The target is HicB from Actinomycetes, the antitoxin of a bacterial toxin–antitoxin pair. Its binding site spans glutamate-rich strands, a glycine-rich loop, and a helix bearing both acidic and nonpolar side chains.

Target sequence: MNYHVTVTREKPFWVAEVEGLPGGATETRALADIDGEVRDLISGLADVDEEEISLTWDYSHAFPEGVATALTEMLQAREALVQTRSAYERLQHDAVVGIREQGISVRDAAVLVQLSHQRVAQIAS

The starting design is an 84-residue minibinder: SNPYDKLSRYILYFRDKDGIEYEMRVLVKKEDGKLFASAQLINKKNKASPGIEVNSLEEVVEGLKKALKEKYNIEAKDIKLEEV

A model of the two together, with the target as the first chain:
Amino acid sequence: MNYHVTVTREKPFWVAEVEGLPGGATETRALADIDGEVRDLISGLADVDEEEISLTWDYSHAFPEGVATALTEMLQAREALVQTRSAYERLQHDAVVGIREQGISVRDAAVLVQLSHQRVAQIAS
Amino acid sequence: SNPYDKLSRYILYFRDKDGIEYEMRVLVKKEDGKLFASAQLINKKNKASPGIEVNSLEEVVEGLKKALKEKYNIEAKDIKLEEV
Repeated sequence: MNYHVTVTREKPFWVAEVEGLPGGATETRALADIDGEVRDLISGLADVDEEEISLTWDYSHAFPEGVATALTEMLQAREALVQTRSAYERLQHDAVVGIREQGISVRDAAVLVQLSHQRVAQIAS
Repeated sequence: SNPYDKLSRYILYFRDKDGIEYEMRVLVKKEDGKLFASAQLINKKNKASPGIEVNSLEEVVEGLKKALKEKYNIEAKDIKLEEV
């Protein structure tokens, strides 16, 4: 079951409110504890196992608009980097394997893919 | 600020029938003209997170006491509710 959770700041607390869950509010002093507290809250109010809970977090209301926007943009850029790295790793693997299948030596393949010959051998093993 | 949008905060203190002491954080929230109270263990010695709907703040202690017994088999004695 997926729950949308909005987080606000009421110093010294981080306050989490669960959409569509009557009385579904909890809080922590340390943000690192908020995931566990929300799962415990939902399990008690909705009578579900904590392991079956999926959470979507919205921190945009915990900060001034400019700060919230900066955080969102940074996280989006980070996700794009992760996906680009994953795509590169797949393409690199496929290129190395395909070149080696043409009978091209490990040393010559390394020139083409711009890696060390050790790394080419490692990928093609 | 809207007083109906704010959370009221309490700590519920009690002992069970074996003399074990409990501290629970209680949050009370008004939604659509009704009051909802949820309690969660501060020290996580047990898993207990009861929630109740009540008509007034005066009903919170008895309602949580009943929920603790019915859902978690915890008989709360020497109950004290302190506003934070």

All structures and outcomes here are computed, with binding predicted from a model's score for the interface rather than measured.

## Variant 1

What does P50V/G51V do in the binder's fourth strand?

Result: It is predicted to bind better than the start and becomes the current lead. Val51 packs against target Gly23 and Leu45, where glycine only grazed Leu45, while position 50 stays marginal. Filling this nonpolar patch probably helps, though valine also suits strands, and neither swap is tested alone.

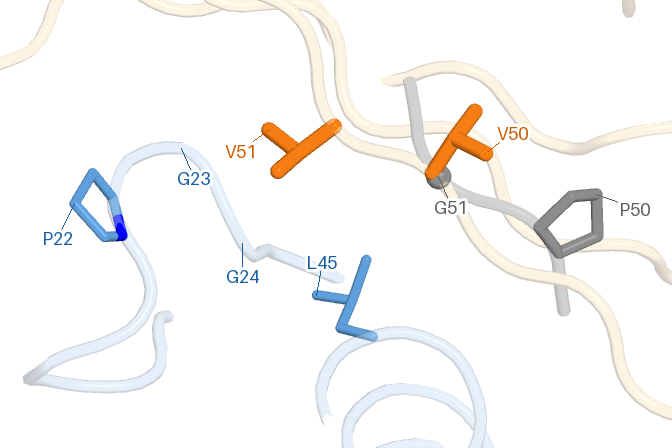
P50V/G51V, with old side chains in gray, new ones in orange, and target Pro22, Gly23, Gly24 and Leu45 in blue. Throughout, dashed lines are the polar contacts of just the one model drawn; the description keeps to bonds found in a majority of the models.

## Variant 2

How does R9H/E31N fare in the first two strands?

Result: The score is about level, so the current lead stays. His9 trades arginine's salt bridges to target Glu10 and Glu27 for a hydrogen bond to Glu10, still resting on Phe13 and Glu27. Asn31 removes a negative charge near target Glu17 but loses a hydrogen bond to Gly23. These effects may offset each other.

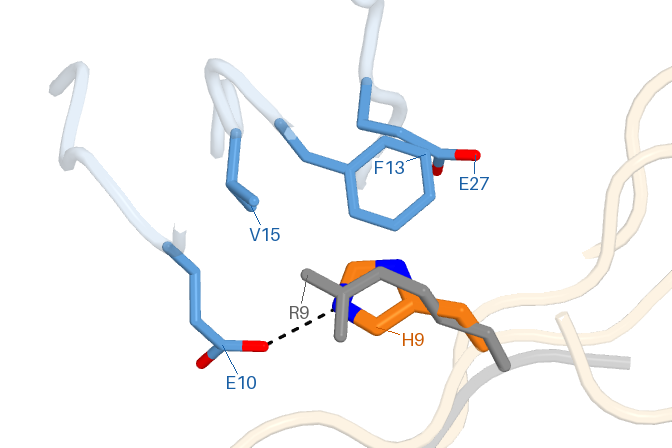
R9H beside target Glu10, Phe13 and Glu27.

## Variant 3

What happens with S49M in the fourth strand?

Result: This variant is far inferior by the score. Serine sits against target Gly44 and Leu45, whereas methionine meets Leu41 and Leu45. Binder Gln40 loses its contacts with target Leu41 and the Glu37 backbone, suggesting that the longer side chain crowds it.

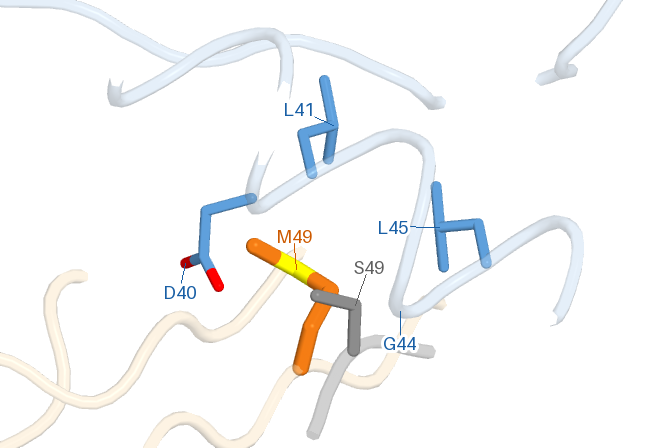
S49M near target Leu41, Gly44 and Leu45.

## Variant 4

What comes of trimming a loop side chain with K47A?

Result: Predicted binding is better, and the swap joins the current lead. Lysine's salt bridge to target Asp40 gives way to alanine packing against Ser43, and binder Gln40 gains a hydrogen bond to target Glu37. Removing the lysine may let its neighbors settle against the helix.

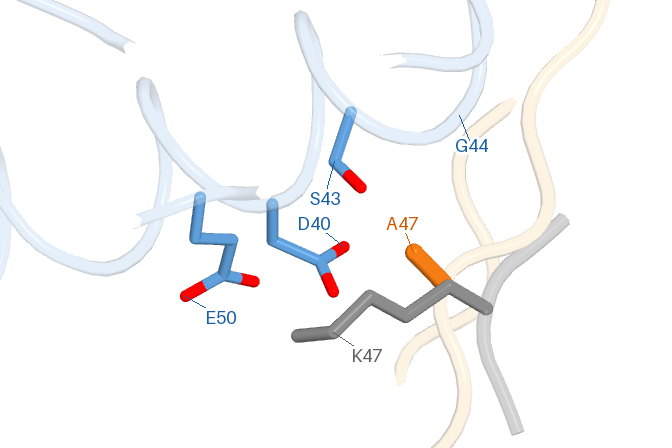
K47A with target Asp40 and Ser43.

## Variant 5

How does K29H/A47Q, in the second strand and that same loop, compare?

Result: Predicted binding hardly changes, and neither swap is kept. His29 exchanges a salt bridge to target Glu17 for a hydrogen bond to the Gly23 backbone and packing against Gly23 and Ala25. Gln47 loses alanine's contact with target Ser43, so gains and losses may balance.

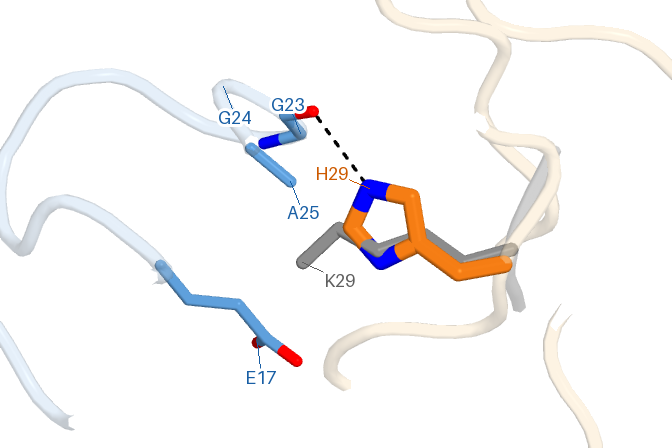
K29H near target Glu17, Gly23 and Ala25.

## Variant 6

What does E31Y do in the second strand?

Result: It roughly ties with the current lead and is set aside. A hydrogen bond to the backbone of target Gly23 is replaced by ring packing against Pro22, apparently an even trade.

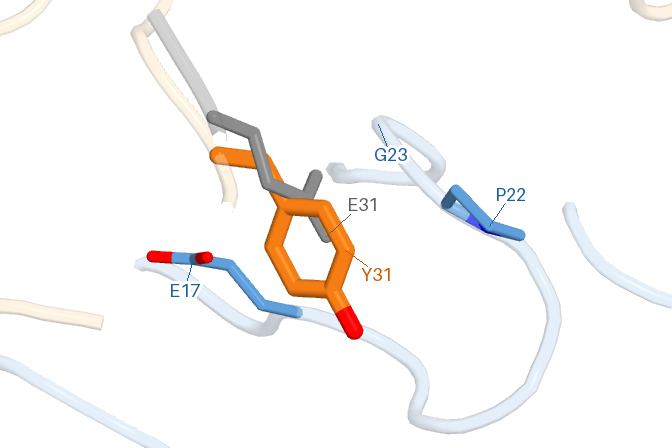
E31Y beside target Glu17, Pro22 and Gly23.

## Variant 7

What about L7P/L41Y, in an early loop and the third strand?

Result: The pair is predicted to bind far worse. Pro7 touches target Glu10 instead of Val15, and binder Tyr41 has no stable contact where leucine brushed target Asp40. Proline may restrict the loop, but either swap could be responsible.

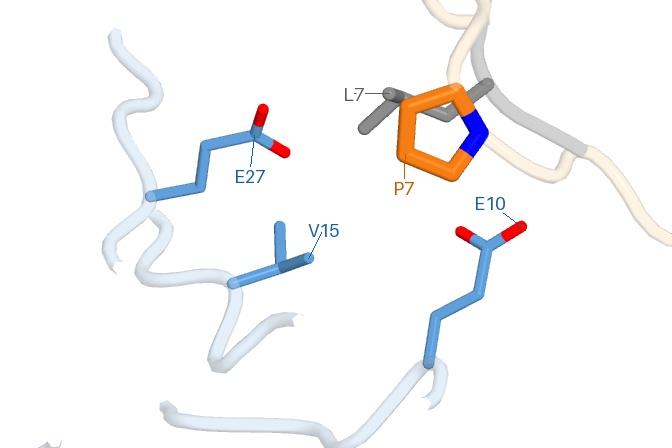
L7P with target Glu10, Val15 and Glu27.

## Variant 8

How does the first strand respond to R9L?

Result: By the score, it is inferior. Leucine keeps the packing against target Phe13 and Glu27 but cannot form arginine's salt bridges to Glu10 and Glu27. This acidic patch seems to prefer a polar partner.

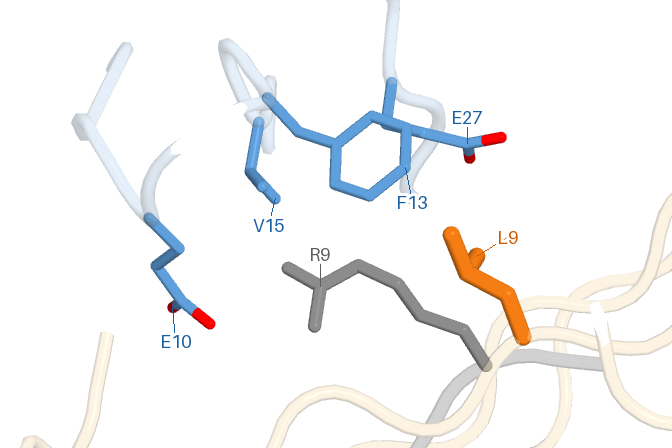
R9L beside target Glu10, Phe13 and Glu27.

## Variant 9

What follows from L41M in the binder's third strand?

Result: Binding is predicted to be worse. Both side chains only skim target Asp40, and although binder Ala47 loses touch with target Ser43, the contacts offer no clear explanation.

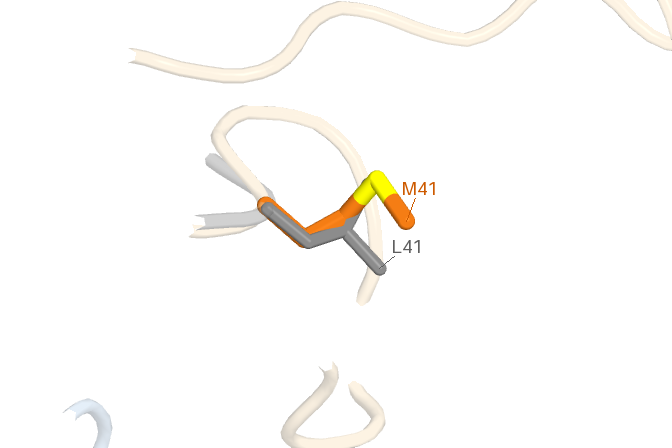
L41M, with no target residue near enough to draw.

## Variant 10

What is the effect of Q40E, one position earlier?

Result: It is far inferior by the score. Glutamine hydrogen-bonds to target Thr26, Glu37 and Asp40, and glutamate keeps only the bond to Thr26. The shape is similar, so the likely cause is losing the amide's donor group while placing a negative charge beside Glu37.

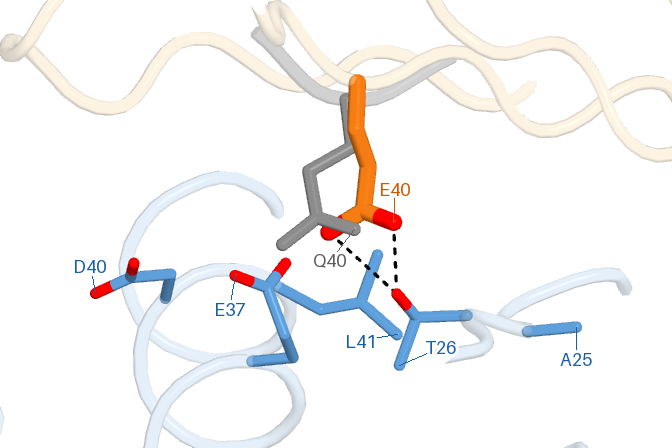
Q40E among target Thr26, Glu37, Asp40 and Leu41.

## Variant 11

How does K71H fare in the binder's helix?

Result: The variant is predicted to bind worse. Lysine hydrogen-bonds to the backbone of target Gly44, while histidine makes no lasting contact, perhaps because it is too short to reach.

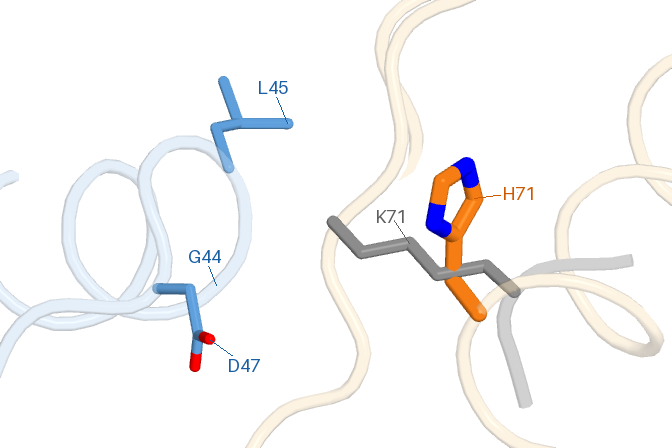
K71H near target Gly44, Leu45 and Asp47.

## Variant 12

What does S49P do to the fourth strand?

Result: The score rates it inferior. Proline keeps serine's contact with target Gly44 but leaves Leu45 for Asp40 and Leu41. As with methionine, a bulkier residue seems to fit less well, and proline may also distort the strand.

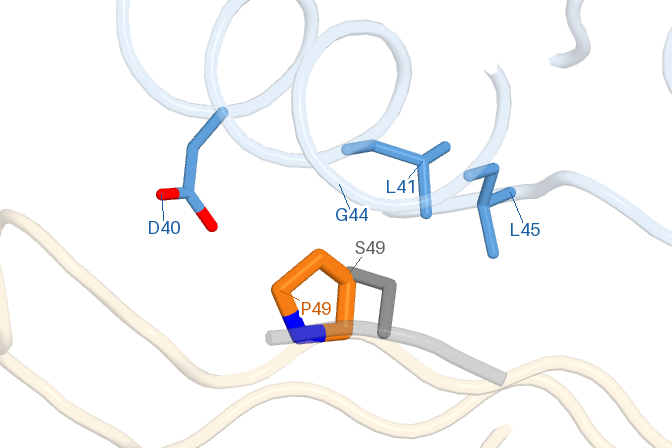
S49P with target Asp40, Leu41, Gly44 and Leu45.

## Variant 13

What happens with R9K/K29E in the first two strands?

Result: Predicted binding is far worse, and the binder cannot be placed reliably. In the current lead, Arg9 pairs with target Glu10 and Glu27, and Lys29 with Glu17. Reversing the charge at position 29 plausibly causes repulsion, though Lys9 may contribute to the loss.

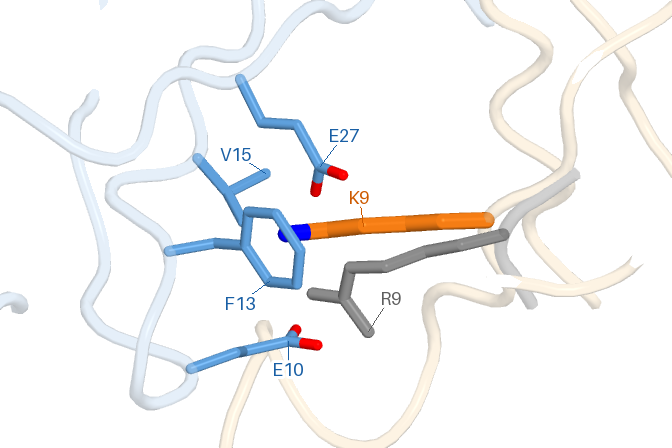
R9K overlaid on the earlier design's pose, near target Glu10, Phe13 and Glu27.

## Variant 14

How does L7Y compare in the early loop?

Result: It is superior by the score and becomes the current lead. Leucine touched target Val15, whereas tyrosine lies across Glu10, Val15, Glu17 and Ala25 and hydrogen-bonds to Glu17. The backbones of binder Lys6 and Tyr7 also bond to target Glu10, and Lys6 forms a salt bridge with Glu17. A ring with a polar tip appears well matched to this mixed surface.

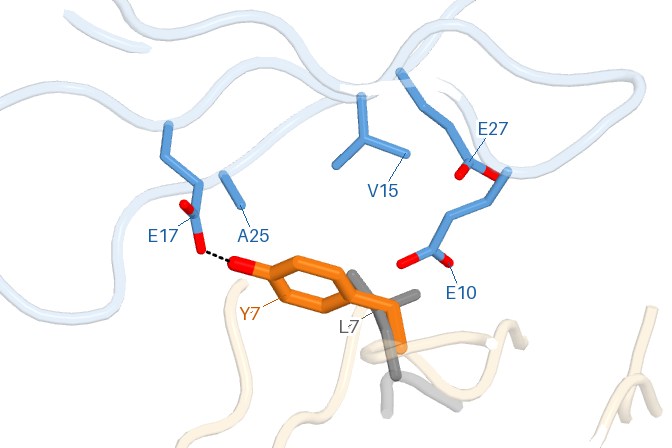
L7Y with target Glu10, Val15, Glu17 and Ala25.

## Variant 15

What comes of S38I in the third strand?

Result: The score is essentially unchanged, so Ser38 stays. Serine lies against target Gly24 and Ala25 and hydrogen-bonds to the Ala25 backbone. Isoleucine packs against Ala25, Leu41 and Leu45, which may just compensate for the lost bond.

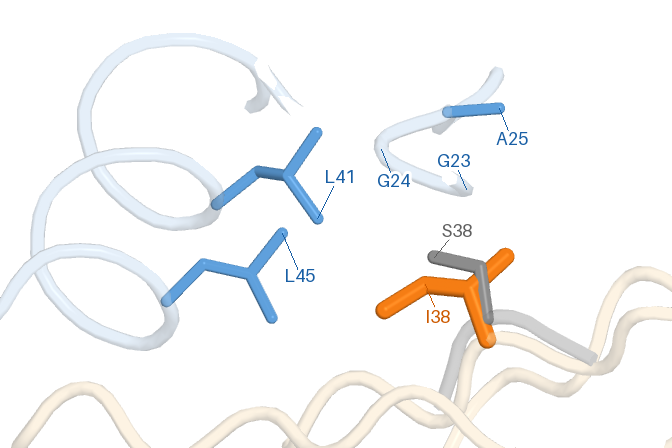
S38I near target Gly24, Ala25, Leu41 and Leu45.

## Variant 16

And what about Q40Y in the same strand?

Result: It is predicted to bind worse. Tyrosine retains contact with target Thr26 and Leu41 and bonds to the Glu27 backbone, but gives up the hydrogen bonds to Glu37 and Asp40. Binder Arg25 also loses target Thr26 and Glu37, suggesting that the ring disrupts a shared polar network.

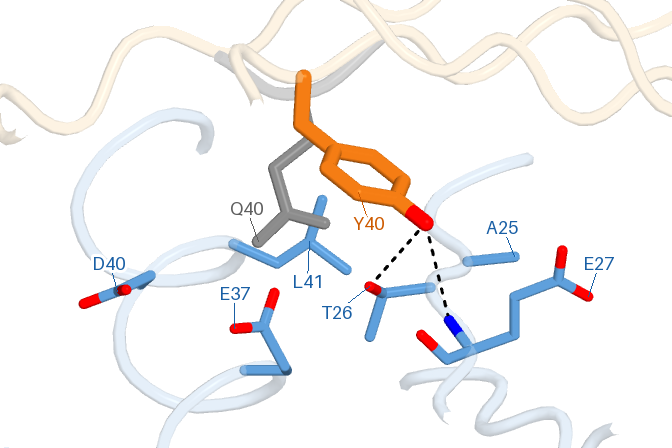
Q40Y among target Thr26, Glu27, Glu37 and Leu41.

## Variant 17

What does R9M do in the first strand?

Result: By the score, it is far inferior. The binder shifts, and methionine holds none of arginine's contacts with target Glu10, Phe13 and Glu27. As with leucine, the likely problem is a nonpolar side chain facing acidic residues.

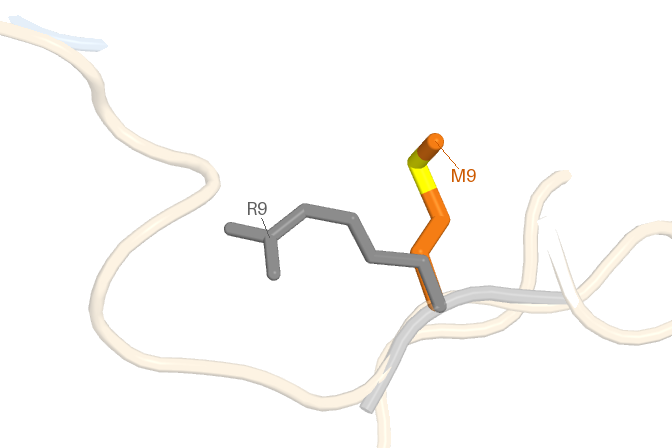
R9M, with the old binder overlaid on the new pose and no target residue near enough to draw.

## Variant 18

How does V51D fare in the fourth strand?

Result: Binding is predicted to be far worse. Valine's packing against target Gly23 and Leu45 disappears, and the binder changes position. Burying a charge in this nonpolar patch is probably too costly.

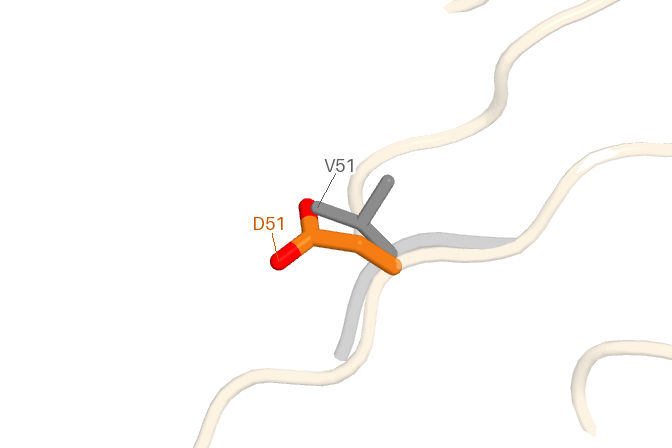
V51D, with the old binder superimposed on the new pose and no target residue within drawing range.

## Variant 19

What is the effect of R25A/L27E in the second strand?

Result: The pair is far inferior by the score, with no dependable binding pose. Alanine cannot reproduce the bonds from Arg25 to target Thr26 and Glu37, and glutamate brings a negative charge where binder Leu27 rested on target Ala25, Thr26 and Glu27. Either could explain the loss.

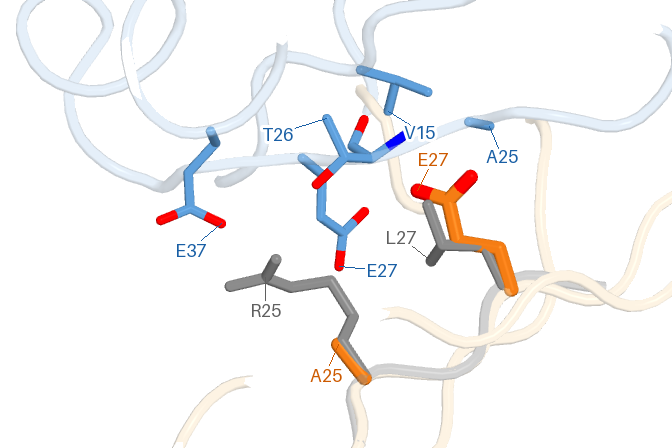
R25A/L27E overlaid on the earlier design's pose, near target Ala25, Thr26, Glu27 and Glu37.

## What does this target want from a binder?

The best design carries P50V/G51V, K47A and L7Y, and is predicted to bind far better than the start.

Its sequence: SNPYDKYSRYILYFRDKDGIEYEMRVLVKKEDGKLFASAQLINKKNAASVVIEVNSLEEVVEGLKKALKEKYNIEAKDIKLEEV

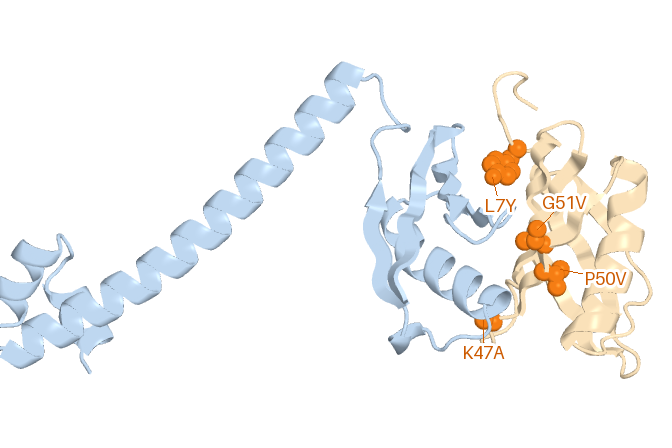
The whole final complex, with the target pale blue, the binder pale orange, and side chains that differ from the start as orange spheres.

The predictions favor hydrogen-bond donors and positive charges facing the target's acidic residues: binder Arg9 at target Glu10 and Glu27, and binder Gln40 at target Thr26, Glu37 and Asp40. They also favor Tyr7 across the target's strands, nonpolar Val51 against target Gly23 and Leu45, small Ala47 and Ser49 beside the target's helix, and a long Lys71 reaching its backbone. Binder Arg25, Leu27 and Lys29 add contacts, though they are changed only in pairs.

Binder positions 31 and 38 appear more tolerant. The predictions disfavor acidic residues at binder positions 40 and 51, and possibly 27 and 29, along with nonpolar residues at 9, an aromatic ring at 40, methionine at 41, and bulk or proline at 49.